Mutating a minibinder against the invasion protein IalB

The target, IalB from Methylovirgula: MSVRVLFPACLLIAGLTAPVWAETANPPPDAAKPEKHEKLELRPGVTSKGYGSWSLRCEAGHTEGAARTCEVSETVETESGKPVAKISVGRHNPSDPLSIIVILPTNVSFPSTVHIRTDNDDKWGLELEWQRCIPGACIASADLSPATVAHWSNLDTAGKIVFRDAAGDEVGLPMSLRGFGNAYEAFNK

The starting binder, 63 residues long: NSVFRRFSPPAIIFILQYLVEANGMTEEELEEILEDLSDDFGLSDEEEEELREAIKEIVKENQ

Here is the predicted structure of the unmutated complex.
């Protein structure tokens, strides 16, 4: 139970108004979720750390033994904090190209693609192709070139995920590159 | 023409978390989805078992 804090600061205003109390329920237990798993107990060998709007999650000990498998992700939320999309960057094996996926709700239409726009002139944007829809989500993906990663790593601005909804209209969801470079640097270690 | 893309277990975790957080899916629904994803992604038995344990944790955290 922990998201919002809510107490009655209706103590007598009186006077002394302790100023700020207004905060009725306390955030400590709730706050922020930088895409982490604060509500999720992590298994041994699983780590998760936030970098701005992005998170790095790593697991050790998969079938091949020692190599860690990591993924960098961002959860895009509505104003009320409800998740609406996720972006995930990683690779299955160290020798594979880096890839990116976007996880979206099912109210989308075809034919179409998903576009990530990161700059005003869209020079470093990326088109993602639909992979499949499953119950509750549609997933698009693309390879992510080293040049694009390098450029995105130097940004800390807002970008957009652009797709067509079920009515065929273009929708743009705001996303952030704040912390992507730091998360990716840690992913590479 | 699309080549099926292999996703790492952490990426699959993010998909499963999205399904619970955005859609309220149950443990049973997630396990069915995991079976389909396991076939598509070629997960090892060990990877699949770890994801089944993760599903329980994800659902528990959202109850």
């Amino acid at each position: 139970m922990s998201v919002r804090v809510l107490f009655p600061a209706c103590l007598l205003i009186a006077g002394l108004t302790a100023p700020v109390w207004a905060e009725t329920a306390n955030p400590p237990p709730d706050a922020a979720k930088p895409e982490k798993h604060e509500k999720l107990e992590l298994r041994p060998g699983v780590t998760s750390k936030g970098y701005g709007s992005w998170s790095l999650r790593c697991e050790a000990g998969h079938t091949e033994g020692a190599a860690r498998t990591c993924e960098v992700s961002e959860t895009v939320e509505t104003e009320s904090g409800k998740p609406v999309a996720k972006i995930s960057v990683g690779r299955h094996n160290p020798s594979d190209p880096l890839s990116i996926i976007v996880i979206l709700p099912t109210n989308v239409s075809f034919p179409s693609t998903v576009h990530i726009r990161t700059d005003n002139d869209d020079k470093w944007g990326l088109e993602l192709e639909w992979q499949r829809c499953i119950p509750g989500a549609c997933i698009a993906s693309a390879d992510l070139s080293p040049a694009t990663v390098a450029h995105w790593s130097n940004l800390d601005t807002a970008g957009k995920i652009v797709f067509r909804d079920a009515a065929g209209d273009e929708v743009g969801l705001p996303m952030s590159l704040r912390g992507f470079g730091n998360a990716y640097e840690a992913f590479n270690k | 023409n699309s080549v099926f893309r292999r996703f790492s277990p952490p990426a699959i975790i993010f998909i499963l978390q999205y399904l619970v957080e955005a859609n309220g899916m149950t443990e049973e629904e997630l396990e069915e989805i995991l079976e389909d994803l396991s076939d598509d992604f070629g997960l090892s038995d060990e990877e699949e078992e770890e994801l089944r344990e993760a599903i329980k944790e994800i659902v528990k955290e959202n109850q």

The site lies across the target's strands and neighboring loops. It includes a hydrophobic patch (Ile101, Ile103, Ile139) and charged residues such as Arg57, Glu71 and Lys86. All structures and outcomes here come from computation, not from measurement. Each mutant is made from, and compared with, the best design so far, called the working design. Mutations always refer to the binder.

1. Judge R5L/A54W: does predicted binding drop? Result: Yes, it drops. Arg5 in helix 1 loses its hydrogen bond to target Ser141 and salt bridge to Asp143, and leucine only grazes Gln131. In helix 4, the bulky Trp54 newly packs against target Arg43, Val46 and Arg57. Either mutation could be responsible, and neither is kept.

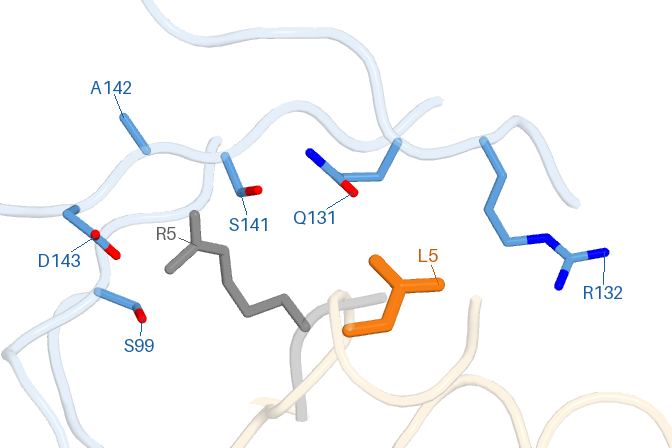
R5L near target Ser141 and Asp143, with the old side chain gray, the new one orange and target residues blue. The close-ups each come from a single predicted structure, whose polar contacts are dashed; some don't hold up in repeat predictions, and the text doesn't count them.

2. Would R5P/E61D disrupt predicted binding? Result: No, it looks undisturbed. Pro5 rests on target Gln131, while Asp61 leaves target Leu40 and sits near the like-charged Glu41. Arg5's polar contacts vanish again, so their loss alone probably does not explain mutant 1. The working design stands.

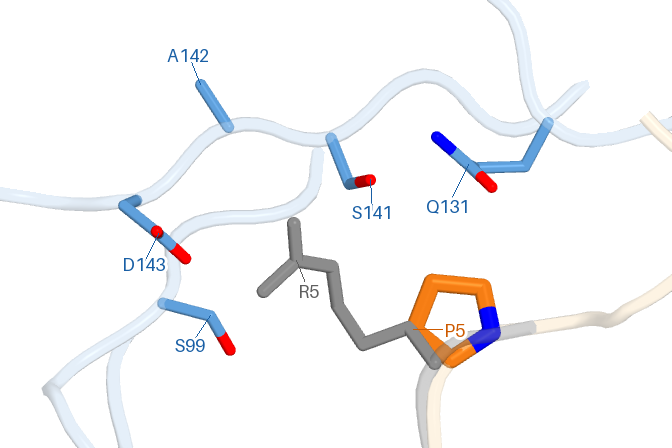
R5P with target Gln131, Ser141 and Asp143.

3. Does A22L/A54G affect modelled binding? Result: It doesn't appear to. Before and after, residue 22 in helix 2 only brushes target Pro83, and residue 54 only brushes Arg43. Both seem peripheral, and neither mutation is kept.

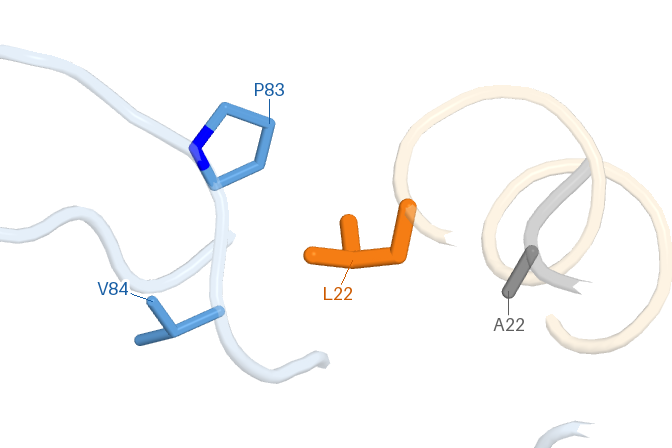
A22L beside target Pro83 and Val84.

4. Which way does predicted affinity move with F14Y/E57L? Result: It stays put. In helix 2, Tyr14 keeps phenylalanine's packing on target Arg57, Glu71 and Ser73, and adds a hydrogen bond to Ser73. Leu57 in helix 4 loses touch with target Arg43. The trade brings no net gain and is not kept.

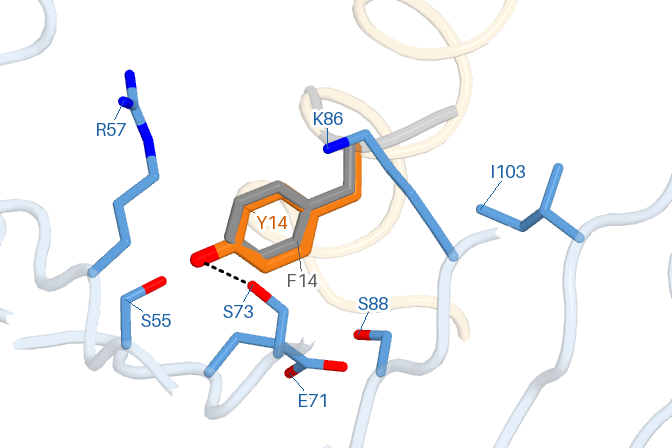
F14Y among target Arg57, Glu71 and Ser73.

5. What would you anticipate from I15E/A22L? Result: A steep decline in predicted binding. Ile15 in helix 2 sat on target Ile101, Ile103 and Ile139, but the mutant cannot be placed reliably on the target. Leu22 was tolerated in mutant 3, so the likely cause is a charge forced onto this hydrophobic patch. The pair is dropped.

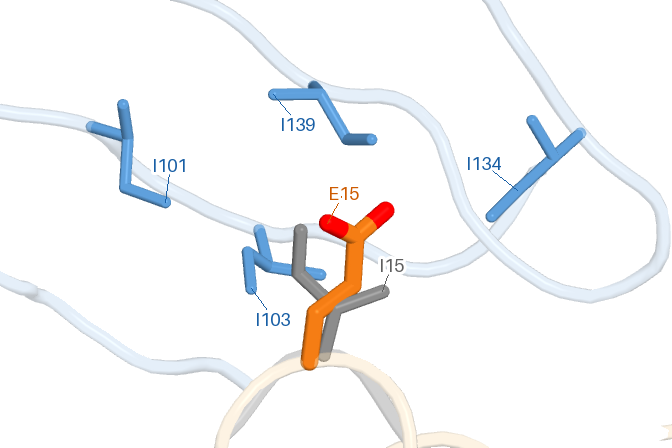
I15E with target Ile101, Ile103 and Ile139.

6. In short, what is the expected effect of Y18I/E57L? Result: Much weaker binding is expected. Tyr18 in helix 2 lay against target Val84, Ala85, Lys86, Ile103, Leu104 and Ala137, hydrogen-bonding to the Val84 backbone. Ile18 reaches only Pro83 and Pro105, and the binder shifts, with Leu57 meeting target Leu40. Since E57L was tolerated in mutant 4, the short, branched isoleucine probably fails to fill the ring's place. Tyr18 and Glu57 stay.

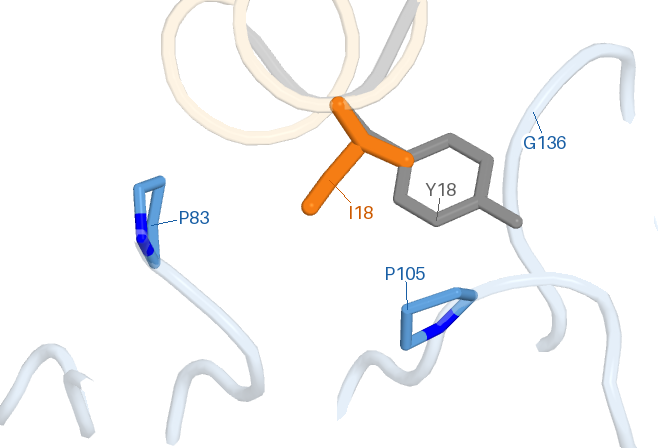
Y18I near target Pro83 and Pro105, with the old binder laid onto the new pose.

7. Judge D40E/S44L: does predicted binding drop? Result: No, it holds steady. Glu40 in helix 3 preserves aspartate's salt bridge to target Arg132, so either acid seems to serve. Loop residue 44 goes from no lasting contact to grazing target His62. The working design is unchanged.

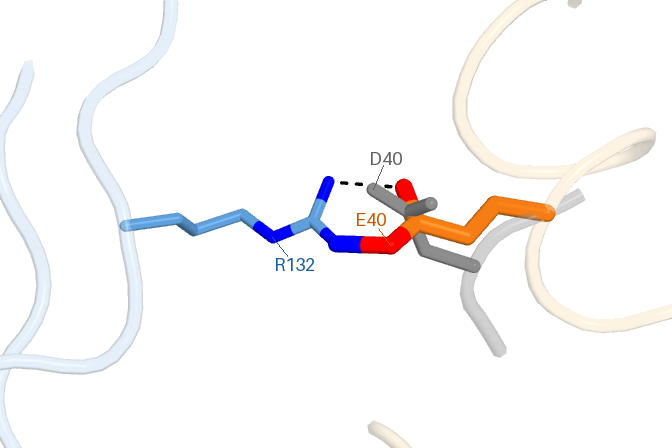
D40E facing target Arg132.

8. Would F14S/Y18F disrupt predicted binding? Result: No, it enhances binding. Ser14 gives up the ring's packing, instead hydrogen-bonding to target Glu71 and touching Lys86. Phe18 loses the bond to the target's Val84 backbone but keeps tyrosine's packing and adds Pro105. Binder Gln17 also gains a hydrogen bond to target Lys86. A small polar residue may suit the charged surroundings of position 14, and a plain ring the largely nonpolar pocket at 18, though their effects cannot be separated. This becomes the working design.

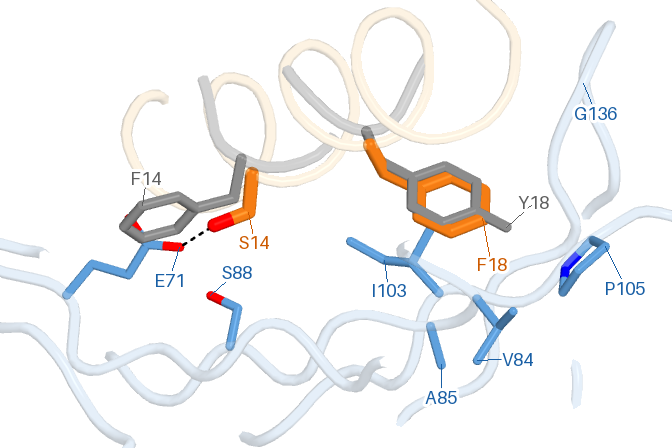
Y18F and F14S with target Glu71, Val84, Ile103 and Pro105.

9. Does I13V/E29Q affect modelled binding? Result: It doesn't appear to. Val13 in helix 2 packs on target Arg57 as isoleucine did, and residue 29 in helix 3 makes no lasting contact in either form. The pair is not kept.

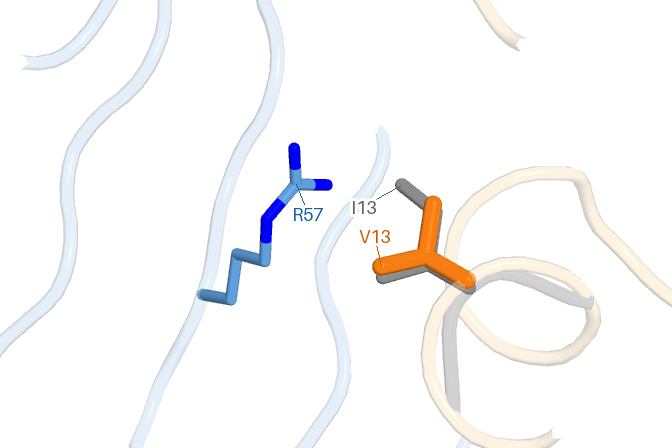
I13V beside target Arg57.

10. Which way does predicted affinity move with E29Q/E50R? Result: Essentially nowhere. In helix 4, Arg50 removes a like-charge pairing with target Glu59 and adds a hydrogen bond to His62, while Gln29 stays clear of the target. The contacts look more favorable and do not explain the flat outcome. The working design stands.

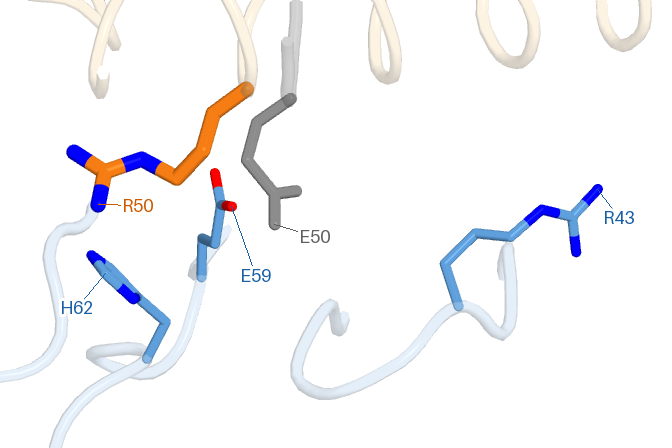
E50R near target Arg43, Glu59 and His62.

11. What would you anticipate from P10L/A11Q? Result: An improvement in predicted binding. Early in helix 2, Pro10 touched target Thr69 and Glu71. Leu10 adds Arg57, Cys58 and Cys70, and its backbone hydrogen-bonds to Arg57. Where Ala11 made only glancing contact, Gln11 bonds to the backbone of target Ser88 and Ser99 and packs on Val89 and Gly90. The binder shifts, and its Arg6 takes over the salt bridge to target Asp143 from Arg5. Both longer side chains plausibly fill unused space, and both are carried forward.

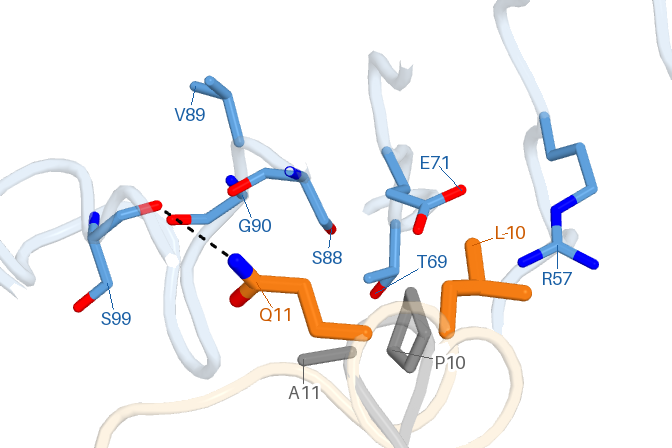
P10L and A11Q with target Arg57, Thr69, Glu71, Ser88 and Ser99.

12. In short, what is the expected effect of R6H/E61A? Result: Little or none is expected. His6 in helix 1 loses arginine's salt bridge to target Asp143 and its backbone bond with His92, which suggests these are dispensable. Residue 61 is marginal before and after. Neither mutation is kept.

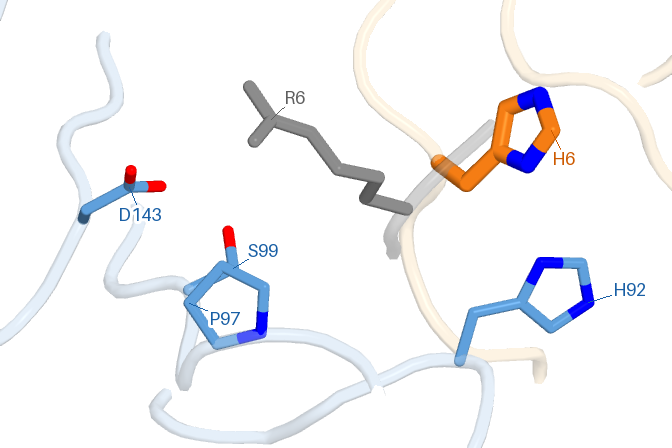
R6H near target His92 and Asp143.

13. Judge L10N/A22Q: does predicted binding drop? Result: Yes, it drops. Asn10 hydrogen-bonds to target Thr69 but loses leucine's packing on Arg57, Cys58 and Cys70. Gln22 gains a bond to the target's Pro83 backbone, and the Asp143 salt bridge reverts to binder Arg5. The new bonds may not repay the lost packing, although neither mutation is tested alone. The pair is dropped.

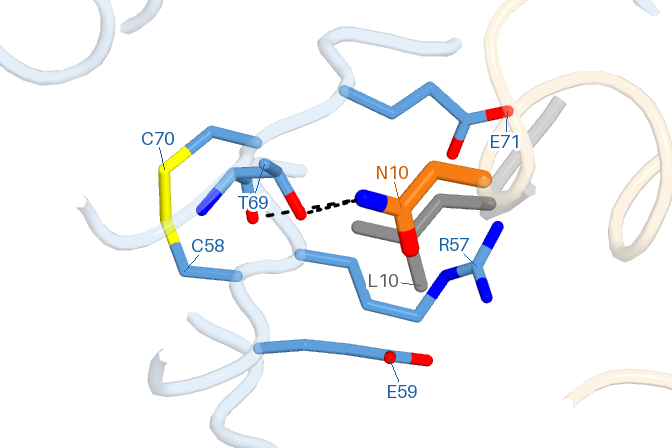
L10N among target Arg57, Cys58, Thr69 and Cys70.

14. Would I13V/Q17E disrupt predicted binding? Result: No, it enhances binding. In helix 2, Glu17 turns glutamine's hydrogen bonds to target Arg57 and Lys86 into salt bridges. Residue 13 only skims target Arg43 and Arg57 either way. I13V made no evident difference in mutant 9, so an acid between two positive side chains is the likelier source of the gain. Both mutations join the working design.

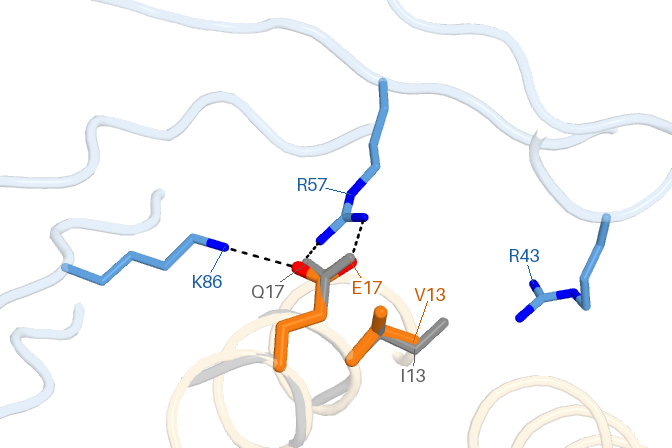
Q17E and I13V with target Arg43, Arg57 and Lys86, the old binder laid onto the new pose.

15. Does S8R/K60Q affect modelled binding? Result: It seems to: binding weakens. Loop residue Ser8 touched target Arg91, and Arg8 extends to Thr69 and His92 too. Binder Arg5 loses its backbone bond to His92, and Arg6 leaves target Asp96 and Pro97. Residue 60 has no lasting contact, so bulk or positive charge beside Arg91 may be unsettling helix 1. The pair is dropped.

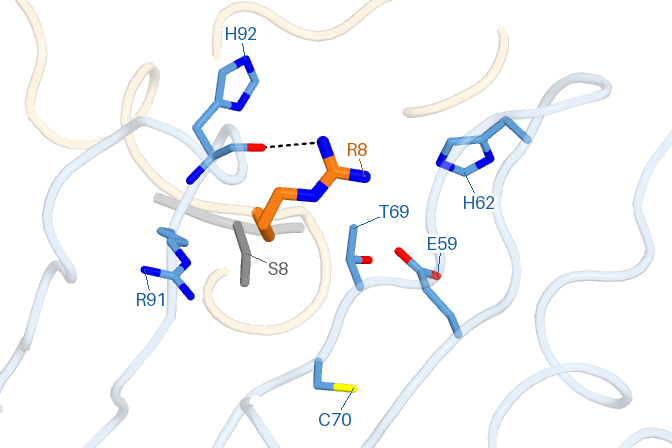
S8R near target Thr69, Arg91 and His92.

16. Which way does predicted affinity move with R6E/N62G? Result: Downward. Glu6 gives up arginine's contacts with target His92, Asp96, Pro97 and Asp143, and puts a negative charge near Asp96. Residue 62 stays off the interface. Because histidine was tolerated at position 6, repulsion is a likelier explanation than the lost salt bridge. Neither mutation is kept.

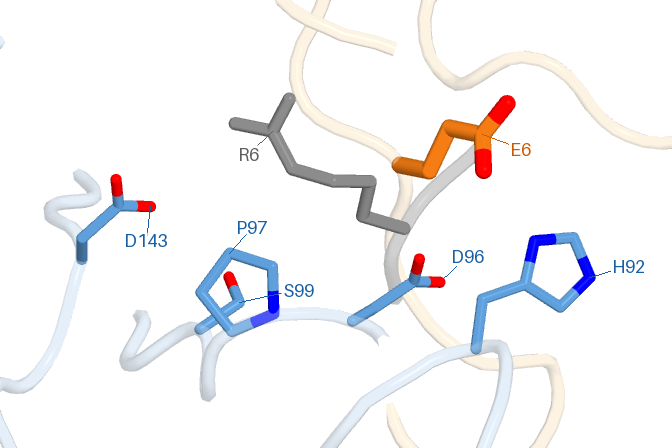
R6E near target His92, Asp96 and Asp143.

17. What would you anticipate from E21L/L37Q? Result: Essentially no change in predicted binding. Leu21 in helix 2 rests on target Pro83 as glutamate did. Gln37 in helix 3 keeps leucine's contact with target Ile134 and adds a hydrogen bond to Arg132. Both positions seem to accept polar or nonpolar residues. The working design stands.

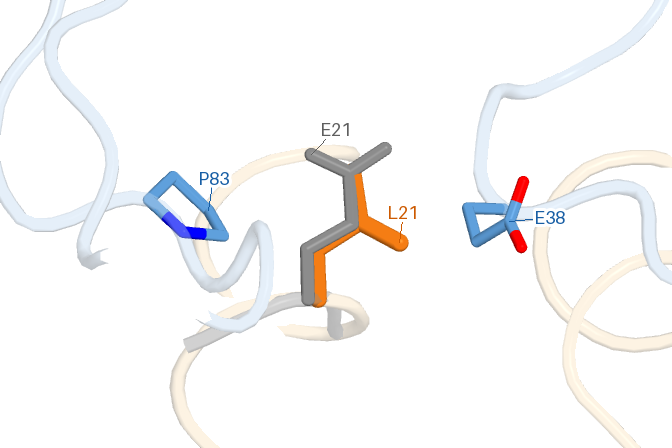
E21L beside target Pro83 and Glu38.

18. In short, what is the expected effect of I15E/E61D? Result: Much weaker binding is expected. Glu15 occupies isoleucine's place on target Ile101, Ile103 and Ile139 and forms a salt bridge to Arg132, while helix 1 loses contacts with target Gln131 and His92. Asp61 lies near target Glu41, as it did without evident harm in mutant 2. The salt bridge apparently cannot offset burying a carboxylate, and the pair is dropped.

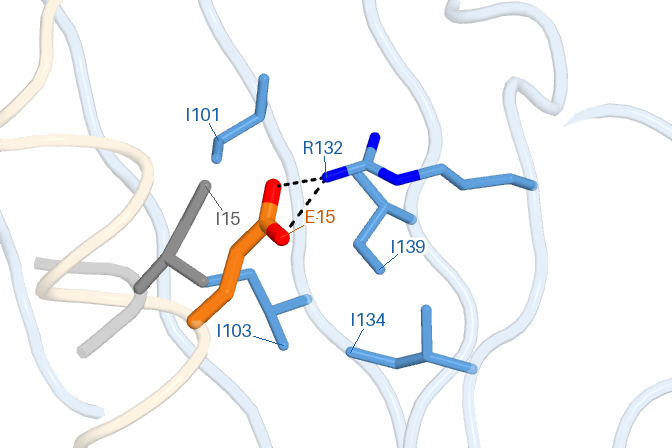
I15E with target Ile101, Ile103, Arg132 and Ile139.

The best design overall is mutant 14, which carries P10L/A11Q/I13V/F14S/Q17E/Y18F and is predicted to bind far better than the start: NSVFRRFSPLQIVSILEFLVEANGMTEEELEEILEDLSDDFGLSDEEEEELREAIKEIVKENQ

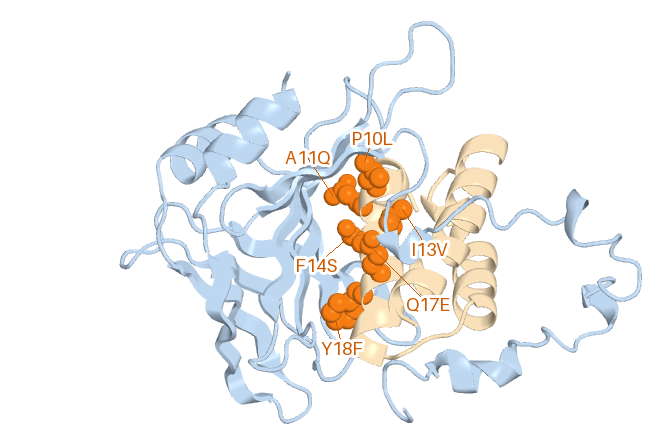
The final complex, with the target pale blue, the binder pale orange and side chains that differ from the start as orange spheres.

The predictions favor an interface carried by the binder's helix 2. They call for a hydrophobic residue at 15 on the target's isoleucine patch, an aromatic ring at 18 against target Val84, Ile103 and Pro105, and an acid at 17 between target Arg57 and Lys86. They also favor leucine at 10 with a backbone-bonding glutamine at 11, and serine at 14 alongside Phe18, though these gains were seen only in pairs.

The predictions argue most strongly against an acid at 15 or isoleucine at 18. With less certainty, they disfavor asparagine at 10, arginine at 8 and an acid at 6 near target Asp96. Extra hydrogen bonds at the edges, as from binder positions 37 and 50, bring no predicted gain.